# Substitutions in a minibinder against a YtkA-like protein

The target is a YtkA-like domain-containing protein from Vineibacter terrae.

Target sequence: MTQLTAVLATAITLLSVPAWAQGTRQRVDLDCQPADAALAYLCTVRIADAAGKPIEGTDLTLSAEMPSMPMAHSVQPVRAMPVAGQPGAYQGRIELEMTGEWAVKVQVKGPRPDIVVRKLDFQPDKVTPAATR

Starting minibinder: SREEGYSKFIDFLIEELEPLLEDEDYERLKAYKEMLGGELSEEAVKDMLELMVDLLKDKLSNPEAKQAYQIIAAMRQNPKIFEKAFENWKKMQ

Predicted structure:
């Protein structure tokens, strides 16, 4: 942390903290729930622009990997497909090798390329945010 | 090259932010940086700084995160501040 201030060399030390208008990007939310088979999960991505308008017609992929196992296999990427009647919602089915903590990545191809990562605890009956580390 | 230097400087910033961010936000910065590659244009640098600001804006109750936010935001808004910070960092290497 202290190296960051050394790099700046204290040339400009007091800036007003903007309460409102520092760079905003599209918002990407991810939620997963158990599907109808063991180790299968249905993940829903909701994407909107900075103003909250749903973004349609984009190309999204879902992938996952276990951060606790350095040589663990990744889940192959799957495309999330638009959900009929829900603008900005996309859904994909992932099949995991086991329960537990996984890092799920959402890759957004446009309109602005992005990657969003969620660490989730996948259990047979529920998916919850991973414990803080 | 300058673009390679920018890439390494951004890696430095990501690592300085690691203790201030939740694991998934830190992993997002690393994954996004990897997508951009080992040579960063000025536009890619601005994009990385914008993401850093966005991830810090909800952590301002932590004084260290607030300080980092102010520094990153200044570099994002003023290319001369960014270039000065980059040159200072290079001297520290």
């Amino acid at each position: 942390m202290t190296q960051l201030t050394a790099v700046l060399a204290t040339a400009i030390t007091l800036l007003s903290v903007p309460a409102w208008a520092q760079g905003t990007r599209q918002r990407v939310d991810l939620d997963c729930q158990p599907a109808d088979a063991a180790l299968a999960y249905l993940c829903t991505v909701r994407i909107a622009d900075a103003a909250g308008k749903p973004i349609e017609g984009t190309d999204l992929t879902l992938s996952a990997e276990m951060p606790s196992m350095p040589m663990a296999h990744s889940v192959q990427p799957v495309r999330a497909m638009p959900v009929a009647g829900q603008p900005g919602a996309y859904q994909g089915r992932i099949e995991l090798e086991m329960t537990g903590e996984w890092a799920v990545k959402v890759q957004v191809k446009g309109p602005r390329p992005d990657i969003v990562v969620r660490k989730l605890d996948f259990q047979p009956d529920k998916v919850t945010p991973a414990a803080t580390r | 090259s300058r673009e390679e230097g920018y890439s390494k400087f951004i890696d430095f910033l990501i690592e300085e932010l690691e203790p201030l961010l939740e694991d998934e936000d830190y992993e997002r910065l690393k994954a996004y940086k990897e997508m951009l590659g080992g040579e960063l244009s000025e536009e890619a640098v601005k994009d990385m700084l914008e993401l850093m600001v966005d991830l810090l804006k909800d952590k301002l109750s932590n004084p260290e995160a607030k300080q980092a936010y102010q520094i990153i935001a200044a570099m994002r808004q003023n290319p001369k501040i960014f270039e000065k910070a980059f040159e200072n960092w290079k001297k520290m290497q």

All structures and effects on binding described here are a prediction model's estimates, not measurements.

## Binder helices 2 and 4

The first candidate combined R28V and A68I, and it ranked far lower than its parent, the best design so far and here the starting one. In helix 2, R28 had formed a salt bridge with the target's D114, hydrogen-bonded to the I115 backbone and leaned on V116, despite the like charge of R25 nearby. Valine can supply neither polar bond. In helix 4, A68 had rested against the target's M1, where isoleucine may have been too bulky. The candidate had no reliable placement on the target, and either substitution could have been responsible.

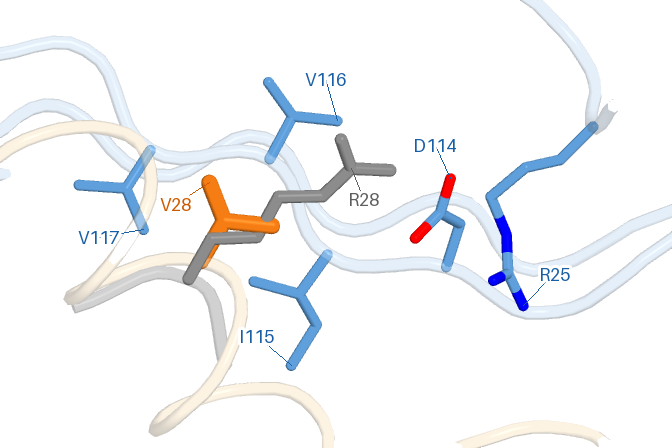
R28V overlaid on the parent's pose near target R25, D114, I115 and V116, with the old side chain gray, the new one orange and target residues blue. The close-ups each come from a single predicted structure, whose polar contacts are dashed; some don't hold up in repeat predictions, and the text doesn't count them.

With D23E, in helix 2, predicted binding was weaker. D23 had lain against the target's K119 and R133, pairing its charge with K119, whereas the candidate gave no dependable pose. Glutamate keeps the charge but carries it one carbon farther out, so the position of the carboxylate probably mattered.

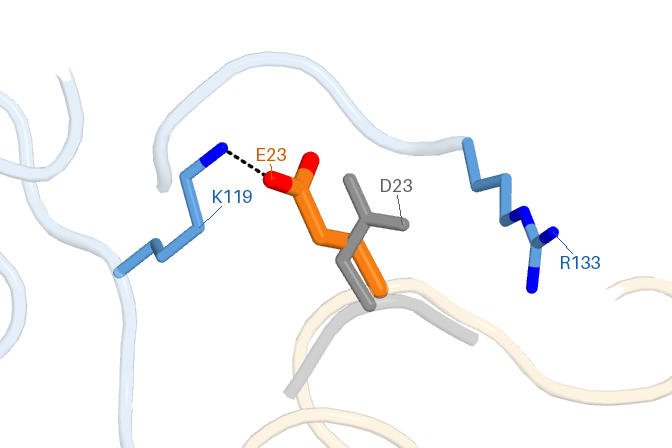
D23E with target K119 and R133.

E22D, in the loop before helix 2, left the ranking about level. E22 had no consistent partner, and aspartate only grazed the target's T132 and R133. Elsewhere, the binder's I71 lost contact with the target's T5, at no evident cost. The parent was kept.

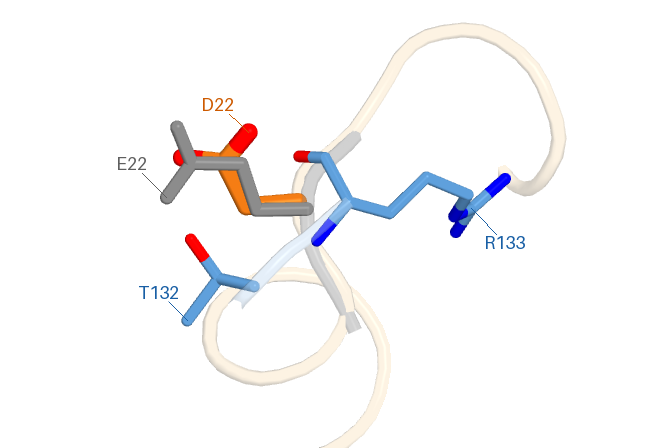
E22D with target T132 and R133.

Q77D, in helix 4, came out neither ahead nor behind in the prediction. Glutamine had brushed the target's Q22, and aspartate brushed V17 instead. The binder also gained a backbone hydrogen bond from L21 to the target's R133 and a salt bridge from D54 to the target's R25. Added contacts need not improve a design, and Q77D was not retained.

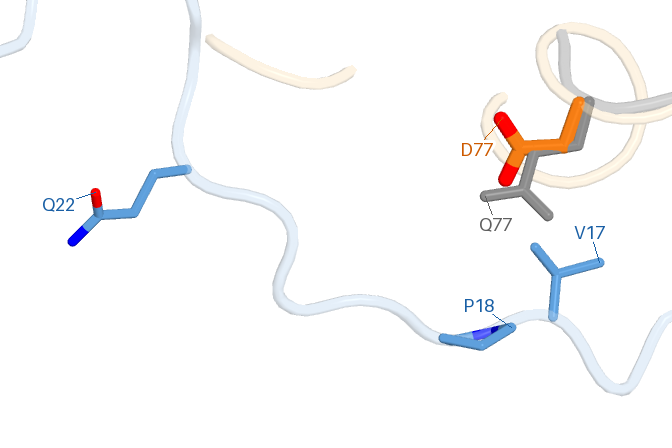
Q77D with target V17, P18 and Q22.

One position earlier, R76Y was computed to be favorable. Arginine had hydrogen-bonded to the target's Q22, while tyrosine settled against W20. An aromatic ring can cover part of tryptophan's broad nonpolar face, which was plausibly worth more than a hydrogen bond from a flexible side chain. This candidate became the parent.

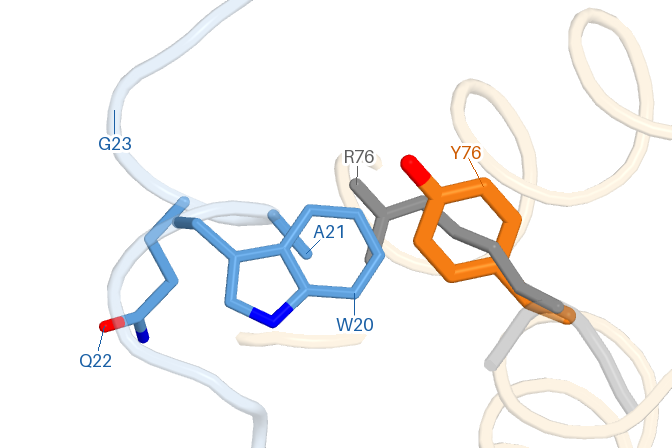
R76Y with target W20, A21 and Q22.

## The target's N-terminal region and strand face

The pair E16D and L51F came out far behind in the prediction. E16, in helix 1, had rested on the target's L4, and L51, in helix 3, on R25. The model could not place the candidate with confidence. Aspartate may have fallen short, or the phenylalanine ring may have been too large, but the effects could not be separated.

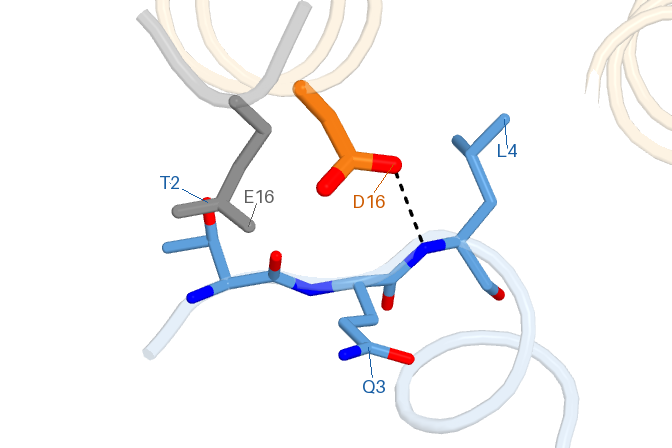
E16D with target T2, Q3 and L4.

Predicted binding was much weaker with R28F and Q70K together, and no trustworthy pose emerged. Phenylalanine could not replace the bonds from R28 to the target's D114 and I115 backbone, even if it could cover I115 through V117. Q70, in helix 4, had only skimmed the target's L14 and L15. The loss of arginine was thus the likelier cause, although position 28 was never changed alone.

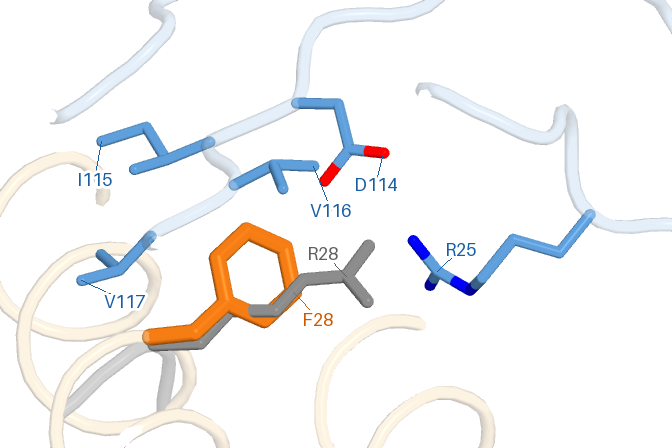
R28F overlaid on the parent's pose near target R25 and D114 through V117.

E24L, in helix 2, ranked far lower. E24 had stretched along the target's V117, R118 and K119 and hydrogen-bonded to the K119 backbone. A leucine side chain cannot make that bond or complement those basic residues, which may explain why the candidate had no convincing position on the target.

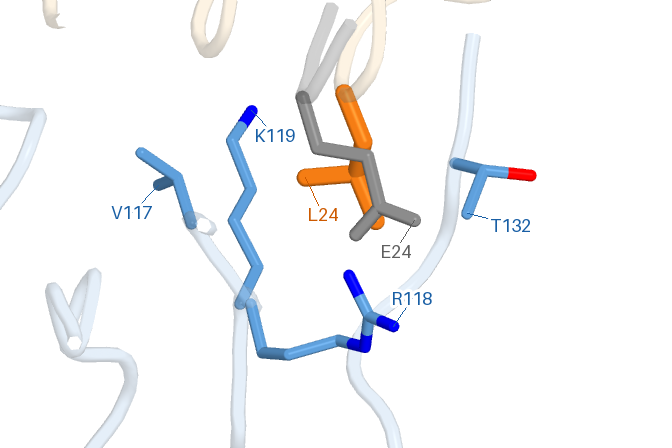
E24L with target V117, R118 and K119.

At the same position, E24I was computed to be unfavorable, though less severely. Isoleucine lay against the target's T132, and the glutamate's contacts with V117 through K119 were gone. Both results suggested that this strand needed a polar partner, most likely an acid, and that nonpolar bulk could not stand in for it.

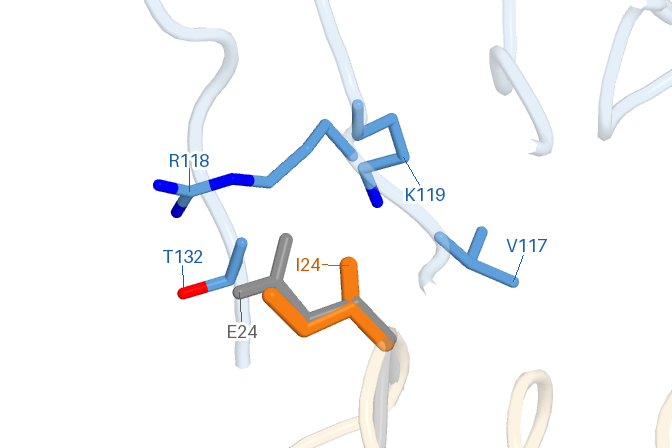
E24I with target V117, R118, K119 and T132.

A candidate carrying E22P and K84E came out ahead in the prediction, and both substitutions were carried forward. In the loop, proline only grazed the target's R133, as glutamate had, though its ring may have stiffened the backbone. In helix 5, K84 had lacked a regular partner, whereas E84 met the target's A9, and the neighboring A85 gained contact with V7. A closer fit of helix 5 was a possible reason, but neither substitution was tested alone.

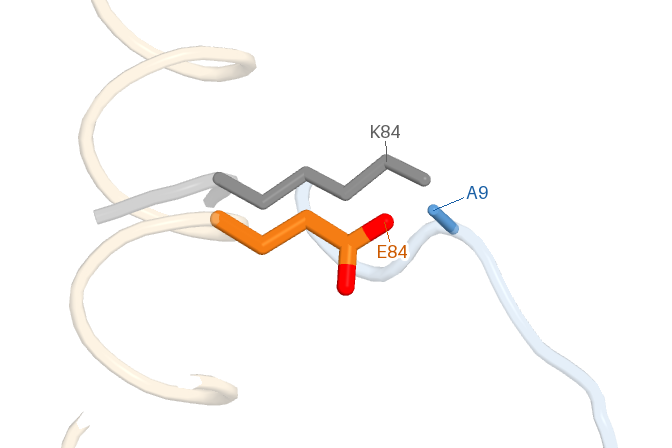
K84E with target A9.

## The length of binder helix 2

Together, M35L and V53I made little difference to predicted binding. At the end of helix 2, methionine had covered the target's P113 and I115, while the shorter leucine kept only I115. In helix 3, V53 had touched the target's W20, but isoleucine found no lasting contact. These peripheral contacts seemed dispensable, and the parent stayed in place.

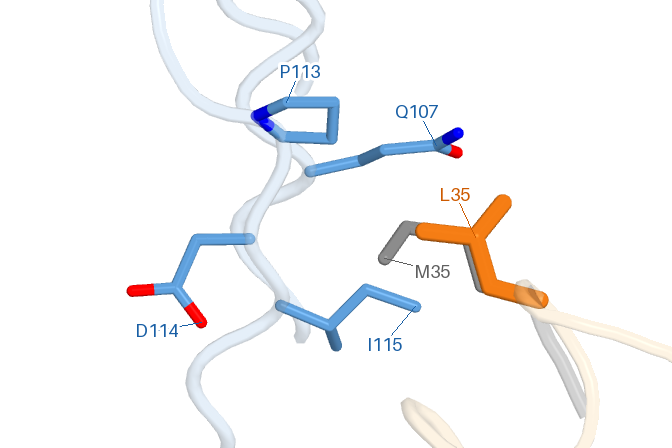
M35L with target P113, D114 and I115.

D23Q ranked lower than the parent. Glutamine still lay against the target's K119, but a hydrogen bond replaced the salt bridge, and the binder's E24 lost contact with the target's V117. Both glutamine and glutamate are longer than aspartate, so the position appeared to favor a short acid. Keeping the charge or the partner alone had not been enough.

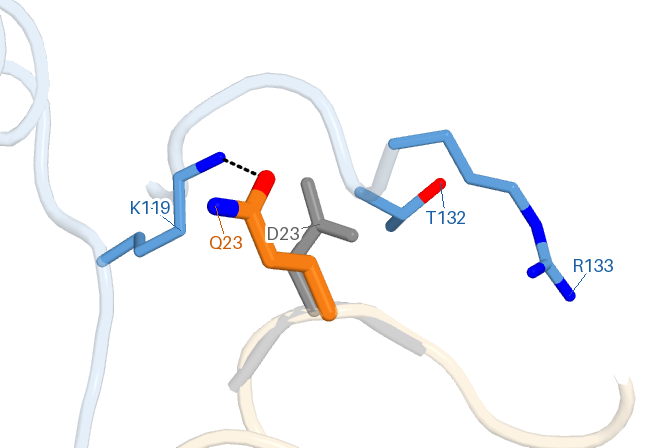
D23Q with target K119, T132 and R133.

For A31K, predicted binding was essentially unchanged. Alanine had touched only the target's I115. Lysine kept that contact, extended over K105 and V117 and formed a salt bridge with E65, while the binder's Y32 also reached I115. The cost of ordering a lysine beside the target's positive K105 may have offset these gains, and the substitution was not kept.

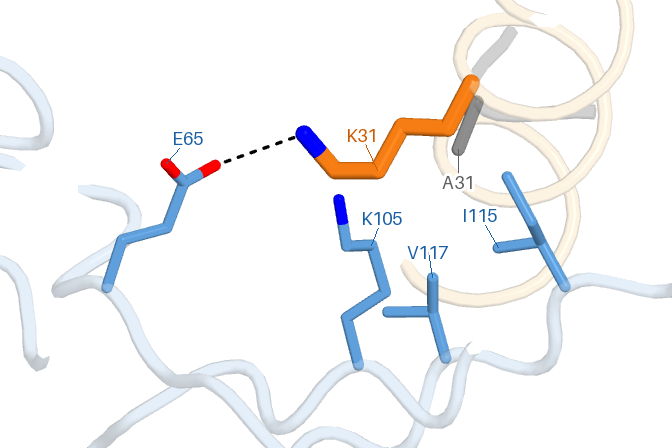
A31K with target E65, K105, I115 and V117.

## Binder helix 3 and the target's arginines

L51Q was computed to be strongly unfavorable. Leucine had rested against the target's R25, and with glutamine the model found no credible pose. Arginine has a hydrocarbon stem and a flat head that a nonpolar neighbor can shelter. Glutamine probably did this poorly, or disturbed the binder's own packing.

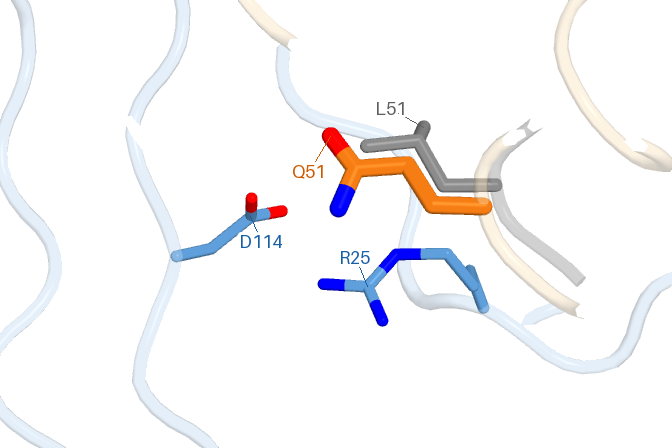
L51Q with target R25 and D114.

The neighboring substitution, E50D, made predicted binding stronger. E50 had touched the target's W20, hydrogen-bonded to T24 and formed salt bridges with R25 and R112, but aspartate kept only the bridge to R25. The binder's V53 and Y76 also lost the target's W20, and E84 lost A9. The contacts did not explain the gain, although a shorter acid has less flexibility to give up on binding. This candidate became the new parent.

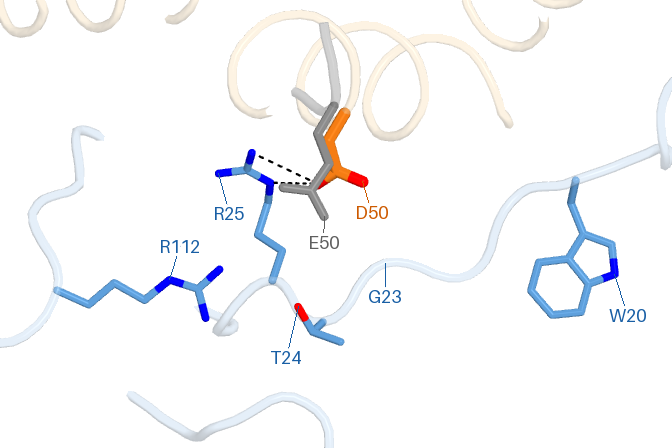
E50D with target W20, T24, R25 and R112.

D47N came out behind in the prediction. D47 had engaged the target's R25 through a salt bridge and a backbone hydrogen bond, whereas asparagine hardly reached it. The binder's E84 also lost a hydrogen bond to the target's T10. Because asparagine is nearly the same size as aspartate, the missing charge was the most likely cause.

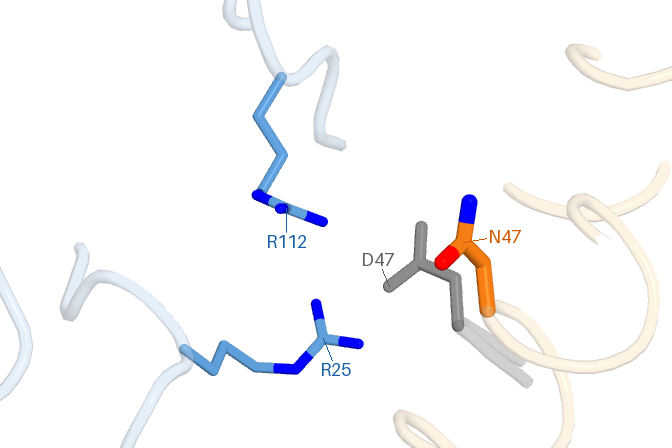
D47N with target R25 and R112.

## The flanks of the interface

E27M and Y69F together ranked higher, and both passed into the parent. In helix 2, E27 had only brushed the target's V117, while methionine lay across A103 and V117. In helix 4, Y69 had hydrogen-bonded to the target's A19 backbone, and phenylalanine, lacking the hydroxyl, rested on V17 and P18. The binder also gained a hydrogen bond from E16 to the target's M1 backbone, along with contacts from Q70 to L14 and from Y76 to W20. Both new side chains matched nonpolar patches, so either or both could have helped.

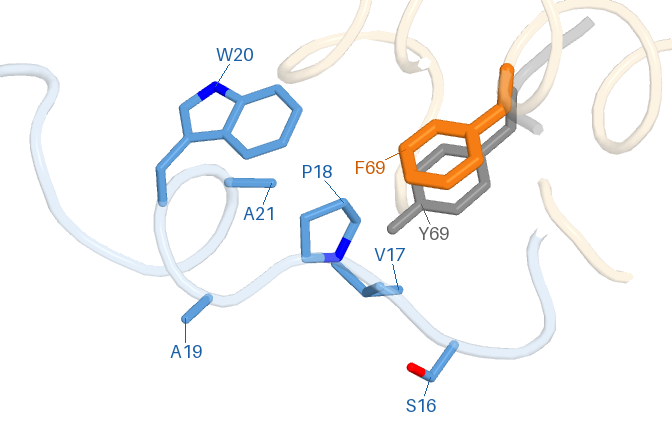
Y69F with target V17, P18 and A19.

Combining M27H with D54V made predicted binding much weaker. Histidine lost the target's A103 and scarcely reached V117, undoing the methionine's packing. In helix 3, D54 had lain against the target's R25, but valine had no stable contact and removed an acid from beside that arginine. Each loss was a plausible cause, and their shares remained unknown.

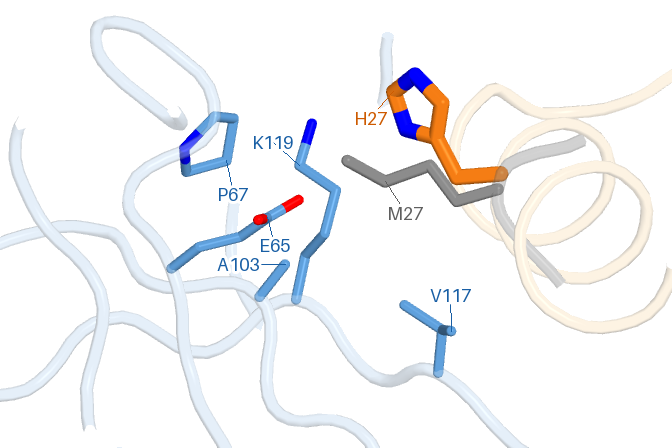
M27H with target A103, V117 and K119.

## The whole interface

The best design overall carried E22P, E27M, E50D, Y69F, R76Y and K84E. It ranked far higher than the starting design, and its interface was predicted with confidence.

Final minibinder: SREEGYSKFIDFLIEELEPLLPDEDYMRLKAYKEMLGGELSEEAVKDMLDLMVDLLKDKLSNPEAKQAFQIIAAMYQNPKIFEEAFENWKKMQ

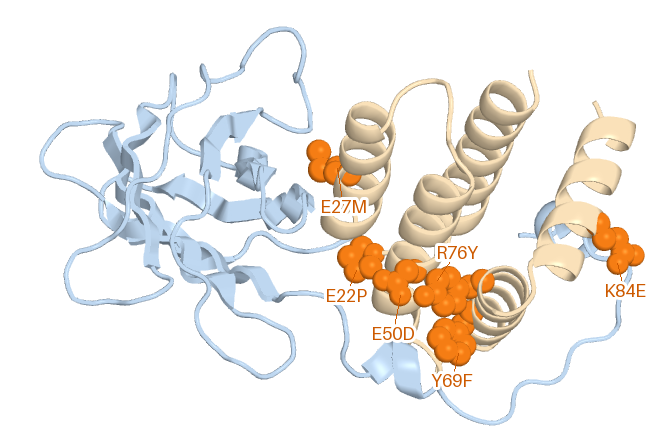
The final complex, with the target pale blue, the binder pale orange and side chains that differ from the start shown as orange spheres.

Along the target's strand from D114 to K119, the predictions favored precise polar pairing by binder helix 2: a short acid at 23 for K119, and glutamate at 24 for R118 and the K119 backbone. They probably also favored arginine at 28 for D114 and the I115 backbone, though that evidence came from paired substitutions.

Around the target's R25 and R112, the preferred binder residues were aspartates at 47 and 50, with leucine at 51 against R25. On nonpolar patches, the predictions favored tyrosine at 76 for the target's W20 and, as a pair, methionine at 27 for A103 and V117 and phenylalanine at 69 for V17 and P18. Proline at 22 and glutamate at 84 were likewise favored only together. The binder's F12, I71, W89 and M92 covered the target's N-terminal segment in the final model, but their importance was never tested.

The changes to avoid, according to the predictions, were lengthening the side chain at 23, replacing the acids at 24 or 47 with neutral residues, and putting glutamine in place of leucine at 51. Extra contacts did not reliably help, and this target appeared to reward well-placed charges flanked by nonpolar packing.